A tryptophan on one helix of the target offers a binder a broad aromatic surface, with a phenylalanine one turn away. The target is a response regulator transcription factor from Cephaloticoccus sp., possibly just one domain of it, and the binder is an 85-residue helical minibinder.

Target sequence: MLSFGSESKSVAAPATLAPTMSWRDFSASAAINAPLLEKLSPAEQAVALQLAQGLSNAEIARVLGKSKFTVKSQVSSILIKLGVASRTKLIVLLR

Starting binder: SDEKKMEVPREIYREVYEMVEEARKAGRLDATLYYEAQAIINRHLGKNAKYFSPSEAKIVKAFIILSMIKKAAKIREEEAAEAAQ

Co-folded model of the target and the binder:
């Protein structure tokens, strides 16, 4: 069960999906962020999830069952597609 | 109607956040969250396909996936901050 009370202290996700939010307000807000994921392949989205959590390329490779070279290539592709210069800036963008 | 359209992302969000909370309690935020979230999203959008254009469905999916990524990153950041105290 998702609860606003369980998130009020340190995780601030509920403000973007308030129970009173209309579809119009939701769709306008979501449309700002949707292009970020539309640029990425499904495989790149899975890698991006691990990147946002601070995992190294080696750690991502182990978790996803891929070679480290494949992960490095996918990370580079994500950075280019999202227009950011570094993985630190990518983590800030995804936060 | 617009109200029915908004019911769908609310329900998806609720289910995805329940899944993430269970993973947090188990101490494991890993790649399986992405695939489980996709299953939840696809089920709800499939059941409600007549209410959404293809572009609207993409917007809902992107919002949910990004929200999950941001929540997982925030949880890790908070755990690291607690460990540093």
């Amino acid at each position: 069960m998702l609860s606003f009370g369980s998130e009020s202290k340190s995780v601030a996700a509920p403000a973007t999906l308030a129970p009173t939010m209309s579809w119009r307000d939701f769709s306008a807000s979501a449309a700002i962020n949707a292009p970020l994921l539309e640029k990425l392949s499904p495989a790149e989205q899975a890698v991006a999830l691990q990147l946002a959590q601070g995992l190294s390329n080696a750690e991502i490779a182990r978790v996803l069952g891929k070679s480290k070279f494949t992960v490095k290539s996918q990370v580079s592709s994500i950075l280019i597609k999202l227009g950011v210069a570094s993985r630190t800036k990518l983590i800030v963008l995804l936060r | 109607s617009d109200e029915k359209k908004m019911e769908v992302p609310r329900e998806i969000y609720r289910e995805v956040y329940e899944m993430v909370e269970e993973a947090r309690k188990a101490g494991r935020l890993d790649a399986t969250l992405y695939y489980e979230a996709q299953a939840i999203i696809n089920r709800h959008l499939g059941k409600n396909a007549k209410y959404f254009s293809p572009s609207e469905a993409k917007i809902v999916k992107a919002f949910i996936i990004l929200s999950m990524i941001k929540k997982a990153a925030k949880i890790r950041e908070e755990e690291a901050a607690e460990a540093a105290q």

Every structure and effect on binding here comes from computation, not experiment. Each design is built on, and compared with, the best design so far. Changed residues are the binder's, and the residues they touch are the target's.

## Design 1

F63 packs against L17, F26 and A30, and K70 against L94 and R95. What is the predicted binding outcome of F to Y at position 63 with K to R at position 70?

An improvement, and both changes are kept. Y63 holds the same partners, while R70 hydrogen-bonds to the backbone of L93 and L94. Arginine's extra donors may help, though either change could be responsible.

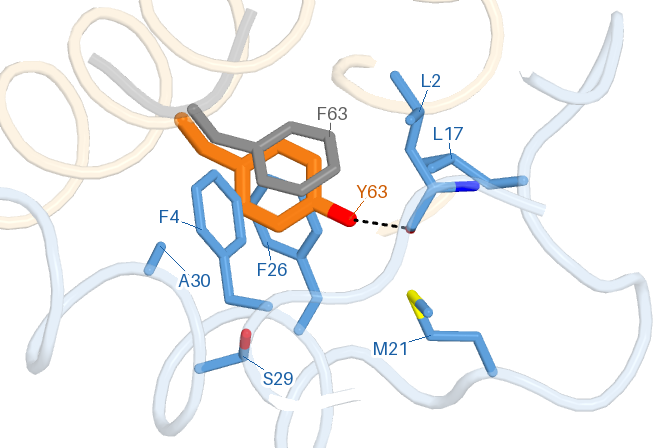
F to Y at position 63 near L17, F26 and A30, with the old side chain gray, the new one orange and target residues blue. The close-ups each come from a single predicted structure, whose polar contacts are dashed; a bond that most other predictions lack is treated as absent in the text.

## Design 2

M6 lies against M21, S22, W23 and F26. Would M to V at position 6 be a gain or a loss for predicted binding?

A large loss, with no reliable placement of the binder. Short, branched valine probably cannot reach across this patch as methionine does.

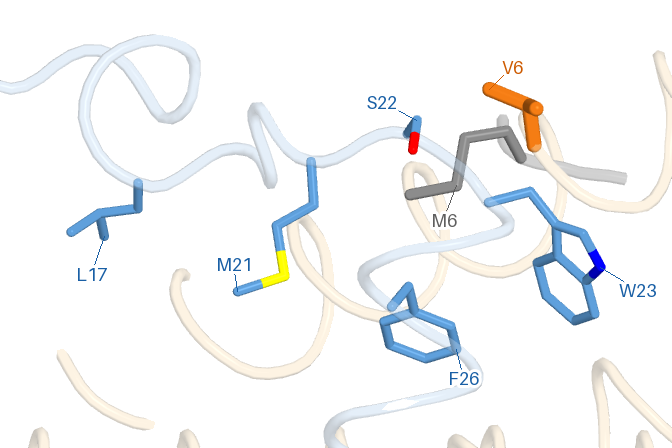
M to V at position 6, near M21, W23 and F26.

## Design 3

R10 hydrogen-bonds to the backbone of L17, A18 and M21, and A72 touches Q53. Does R to Y at position 10 with A to G at position 72 weaken or strengthen the modelled association?

It weakens it greatly, leaving the binding position uncertain. Tyrosine cannot reproduce arginine's several hydrogen bonds, and glycine may loosen the helix, so either could be the cause.

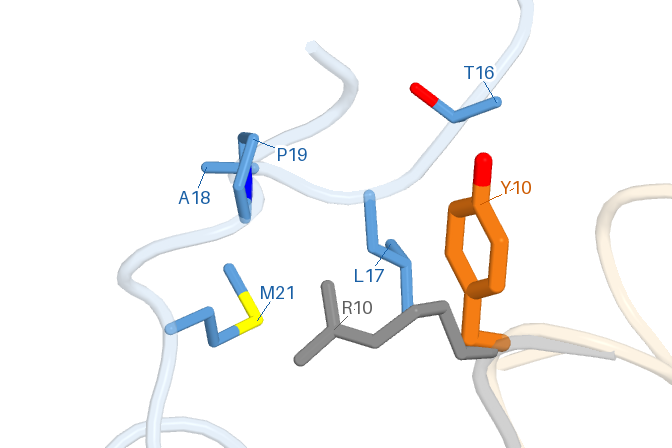
R to Y at position 10, overlaid on the earlier pose near L17, A18 and M21.

## Design 4

A62 rests on A34. How would you describe the predicted impact of A to S at position 62 on binding?

Positive, and the change carries forward. S62 still touches A34, and the binder's L66 regains contact with L37. The contacts offer no clear explanation.

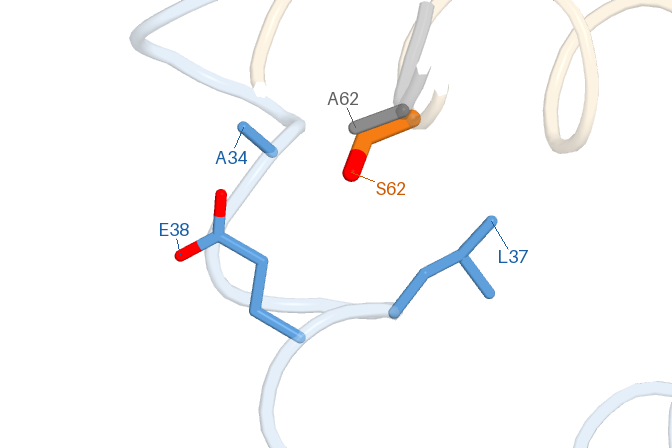
A to S at position 62, near A34, L37 and E38.

## Design 5

Y13 hydrogen-bonds to the P14 backbone and touches A15, T16 and L17, while I69 contacts L49. How would you rate Y to F at position 13 with I to L at position 69 for predicted binding?

Very harmful, and no dependable complex emerges. The missing hydroxyl may matter, or leucine's different branching may fit poorly against L49.

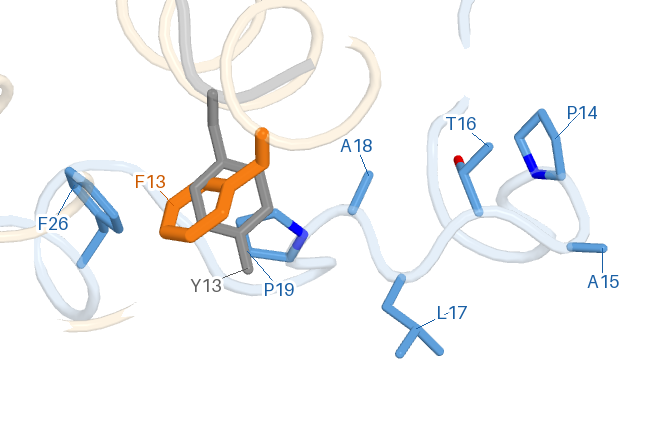
Y to F at position 13, near P14, A15, T16 and L17.

## Design 6

I59 touches S27, A30 and A34. Does I to L at position 59 leave predicted affinity intact?

No, predicted affinity actually increases, and the change is adopted. L59 settles against A30 and A31. Leucine may suit this alanine-rich surface better, and it generally favors helices.

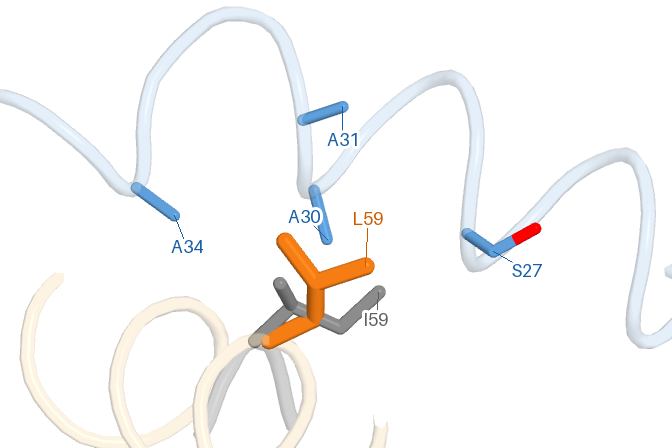
I to L at position 59, near S27, A30, A31 and A34.

## Design 7

Y63 sits against L17, F26 and A30. What is the computed binding outcome of Y to K at position 63?

A steep reduction, with no convincing docked arrangement. Lysine removes the ring and brings a charge that these nonpolar partners are unlikely to accommodate.

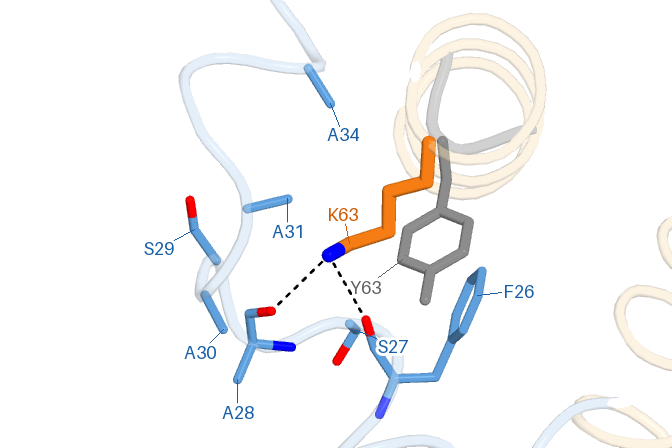
Y to K at position 63, near F26, S29 and A30.

## Design 8

The binder's A31 contacts L64. Would A to S at position 31 be a gain or a loss for modelled binding?

Neither one, so alanine stays. S31 only grazes Q50, V63 and L64, suggesting that a small polar group is tolerated here but adds little.

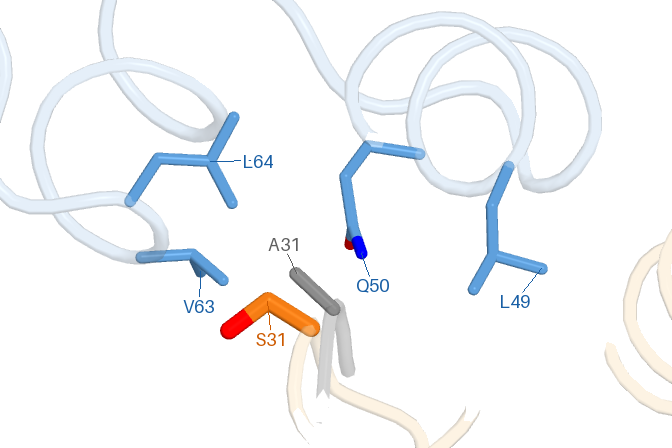
A to S at position 31, near Q50, V63 and L64.

## Design 9

Q38 brushes Q45, while R70 bonds to the L93 and L94 backbone and touches R95. Does Q to R at position 38 with R to W at position 70 weaken or strengthen the predicted association?

It weakens it sharply. R38 reaches P42, while W70 contacts A15 instead of the target's C-terminal end. The lost backbone hydrogen bonds are a plausible cause, although the changes are not separated.

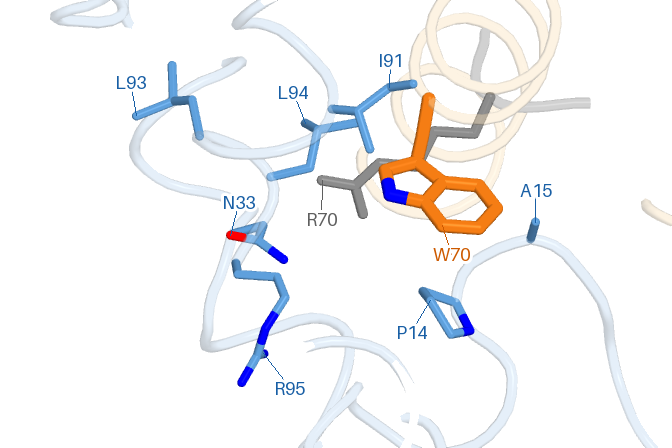
R to W at position 70, near A15, L93, L94 and R95.

## Design 10

Neither A39 nor K50 consistently touches the target. How would you describe the computed impact of A to R at position 39 with K to R at position 50?

Negligible, and neither is kept. Both arginines also lack a steady partner, which probably explains the indifference.

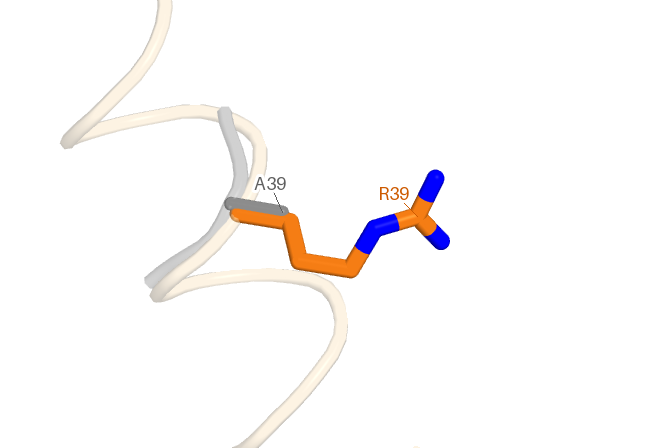
A to R at position 39, with no target residue close enough to draw.

## Design 11

L59 contacts A30 and A31, and I69 contacts L49. How would you rate L to I at position 59 with I to V at position 69 for predicted binding?

Strongly harmful. I59 shifts to S27 and A30, and V69 keeps L49, but the binder's M68 loses L49 and its A73 loses A52. Undoing the earlier gain at position 59 probably costs something, and the smaller valine may add to it.

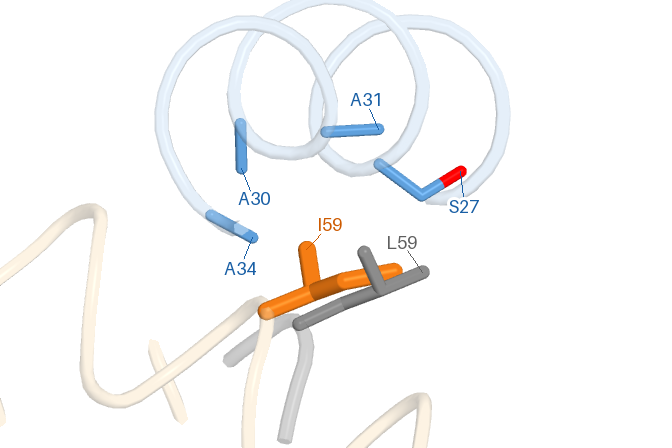
L to I at position 59, near S27, A30 and A31.

## Design 12

The binder's A31 touches L64, and R76 hydrogen-bonds to Q53. Does A to G at position 31 with R to F at position 76 leave predicted affinity intact?

No, predicted affinity drops steeply. G31 hardly meets the target, and F76 lies against Q53, G54 and I91 without the hydrogen bond. That lost bond or glycine's flexibility could be responsible.

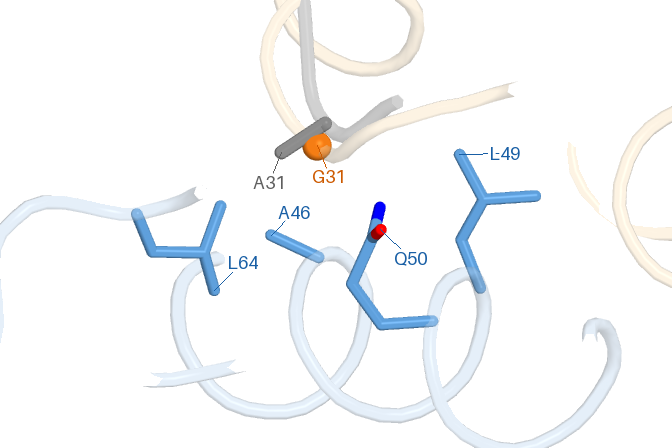
A to G at position 31, near A46, Q50 and L64.

## Design 13

D2 rests against W23, and L66 against N33. What is the modelled binding outcome of D to E at position 2 with L to F at position 66?

A large reduction. E2 keeps W23, and F66 touches both N33 and L94. The contacts do not explain the drop, though the bulkier ring may crowd the interface.

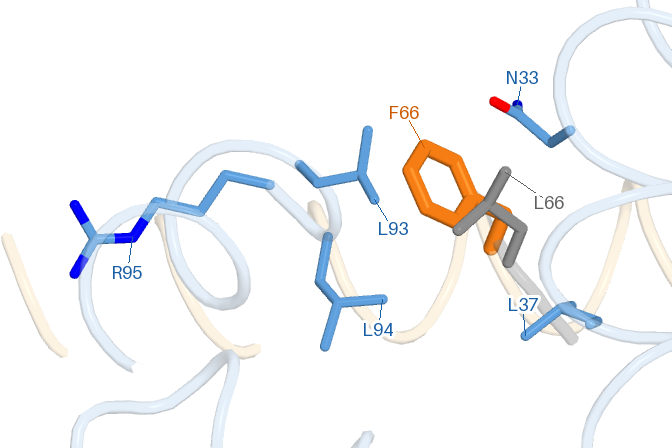
L to F at position 66, near N33, L37 and L94.

## Design 14

P9 contacts W23 and F26, and L33 contacts L49. Would P to V at position 9 with L to M at position 33 be a gain or a loss for predicted binding?

A gain, and both are retained. Their partners are unchanged, while the binder's Y13 gains F26 but loses its hydrogen bond to P14. Removing proline may relax the first helix, but methionine could also contribute.

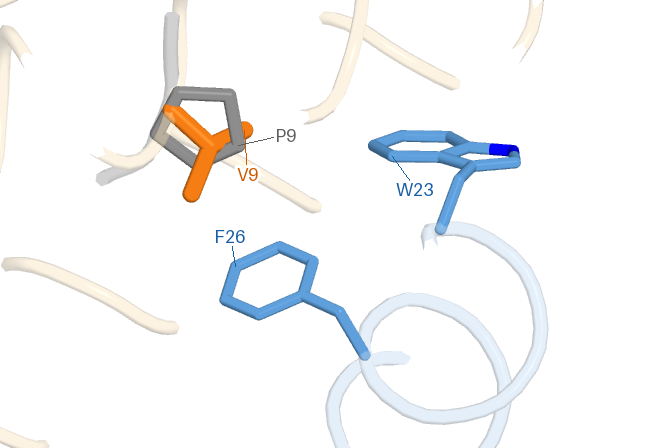
P to V at position 9, near W23 and F26.

## Design 15

F52, in a binder loop, leans on W23. Does F to L at position 52 weaken or strengthen the computed association?

It does neither, and phenylalanine remains. L52 also touches W23, so this contact apparently does not require a ring.

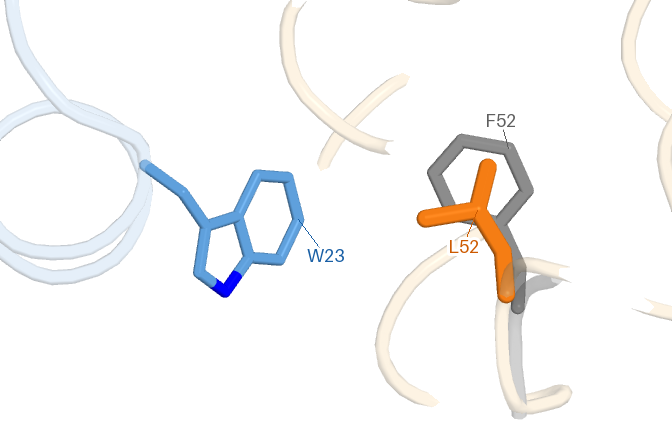
F to L at position 52, beside W23.

## Design 16

K5 lies against W23, and A73 against A52 and R95. How would you describe the predicted impact of K to I at position 5 with A to W at position 73?

Strongly negative. I5 keeps W23, but W73 touches only R95, and the binder's V9 and F52 lose W23. Tryptophan may wedge the surfaces apart, though isoleucine could also disturb the packing.

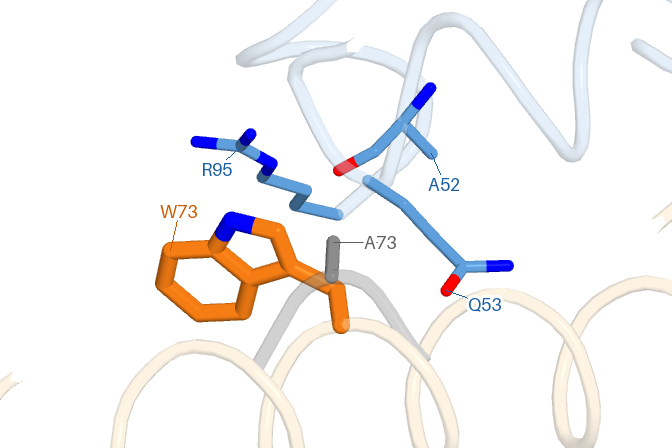
A to W at position 73, near A52, Q53 and R95.

## Design 17

Q38 just grazes Q45, as K58 does E38. How would you rate Q to R at position 38 with K to R at position 58 for predicted binding?

Beneficial, and both carry forward. R38 packs against P42, R58 still only skims E38, and the binder's R10 gains a hydrogen bond to the T20 backbone. Either change could help. R38's presence here also suggests that W70 caused the drop in design 9.

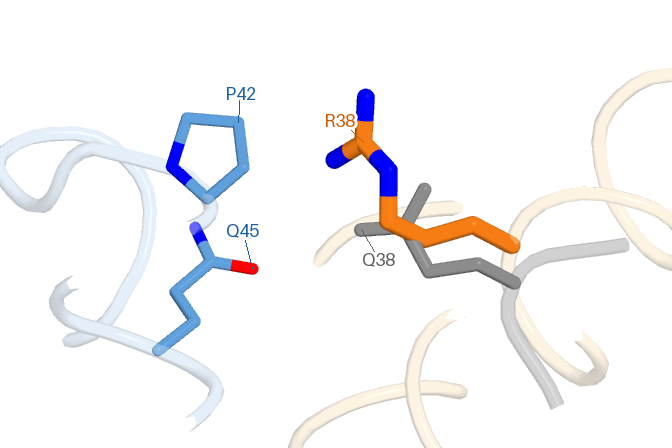
Q to R at position 38, near P42 and Q45.

## Design 18

M33 contacts L49, and Y63 contacts F26, S29, A30 and N33. Does M to Y at position 33 with Y to W at position 63 leave predicted affinity intact?

No, predicted affinity falls sharply. Y33 keeps L49, but W63 retains only F26 and A30. Either larger side chain may be too bulky for its place.

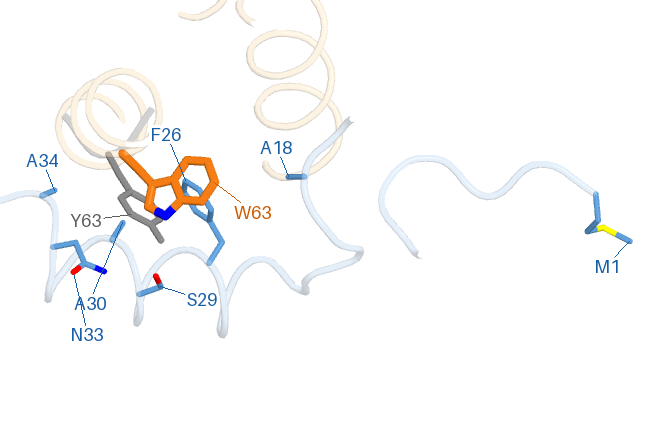
Y to W at position 63, near F26, S29, A30 and N33.

## What the target wants

Design 17 is the best overall, with a confidently modelled interface and far better predicted binding than the start.

Final binder: SDEKKMEVVREIYREVYEMVEEARKAGRLDATMYYEARAIINRHLGKNAKYFSPSEARLVKSYIILSMIRKAAKIREEEAAEAAQ

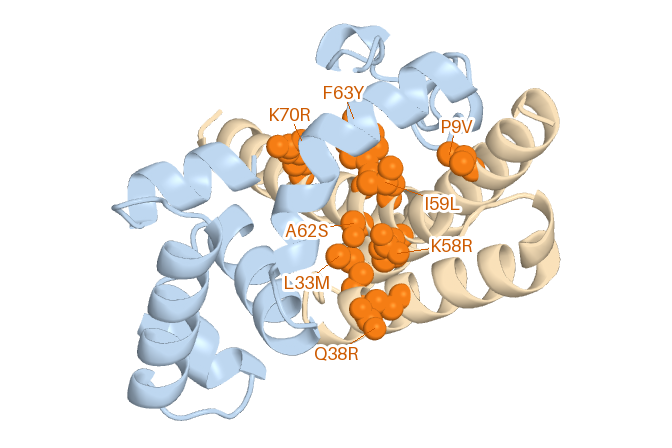
The final complex, with the target pale blue, the binder pale orange and side chains that differ from the start as orange spheres.

The predictions favor nonpolar cover for the target's W23 and F26, supplied by the binder's M6, V9, Y13, F52 and Y63. Position 6 appears to need a long side chain and position 63 a single aromatic ring, while position 52 accepts leucine. Along the target's helices, the favored binder residues are leucine at 59, serine at 62, and aliphatic L66 and I69 against L37, with I69 and M33 meeting L49.

The favored polar anchors are binder arginines: R10 to the backbone of P19 through M21, R70 to the C-terminal backbone, and R76 to Q53.

The clearest things to avoid, by these predictions, are valine at binder position 6 and lysine at 63. Paired changes also argue, less firmly, against aromatic replacements for those arginines, larger rings at 33, 63, 66 or 73, glycine at 31 or 72, and replacing Y13 or I69.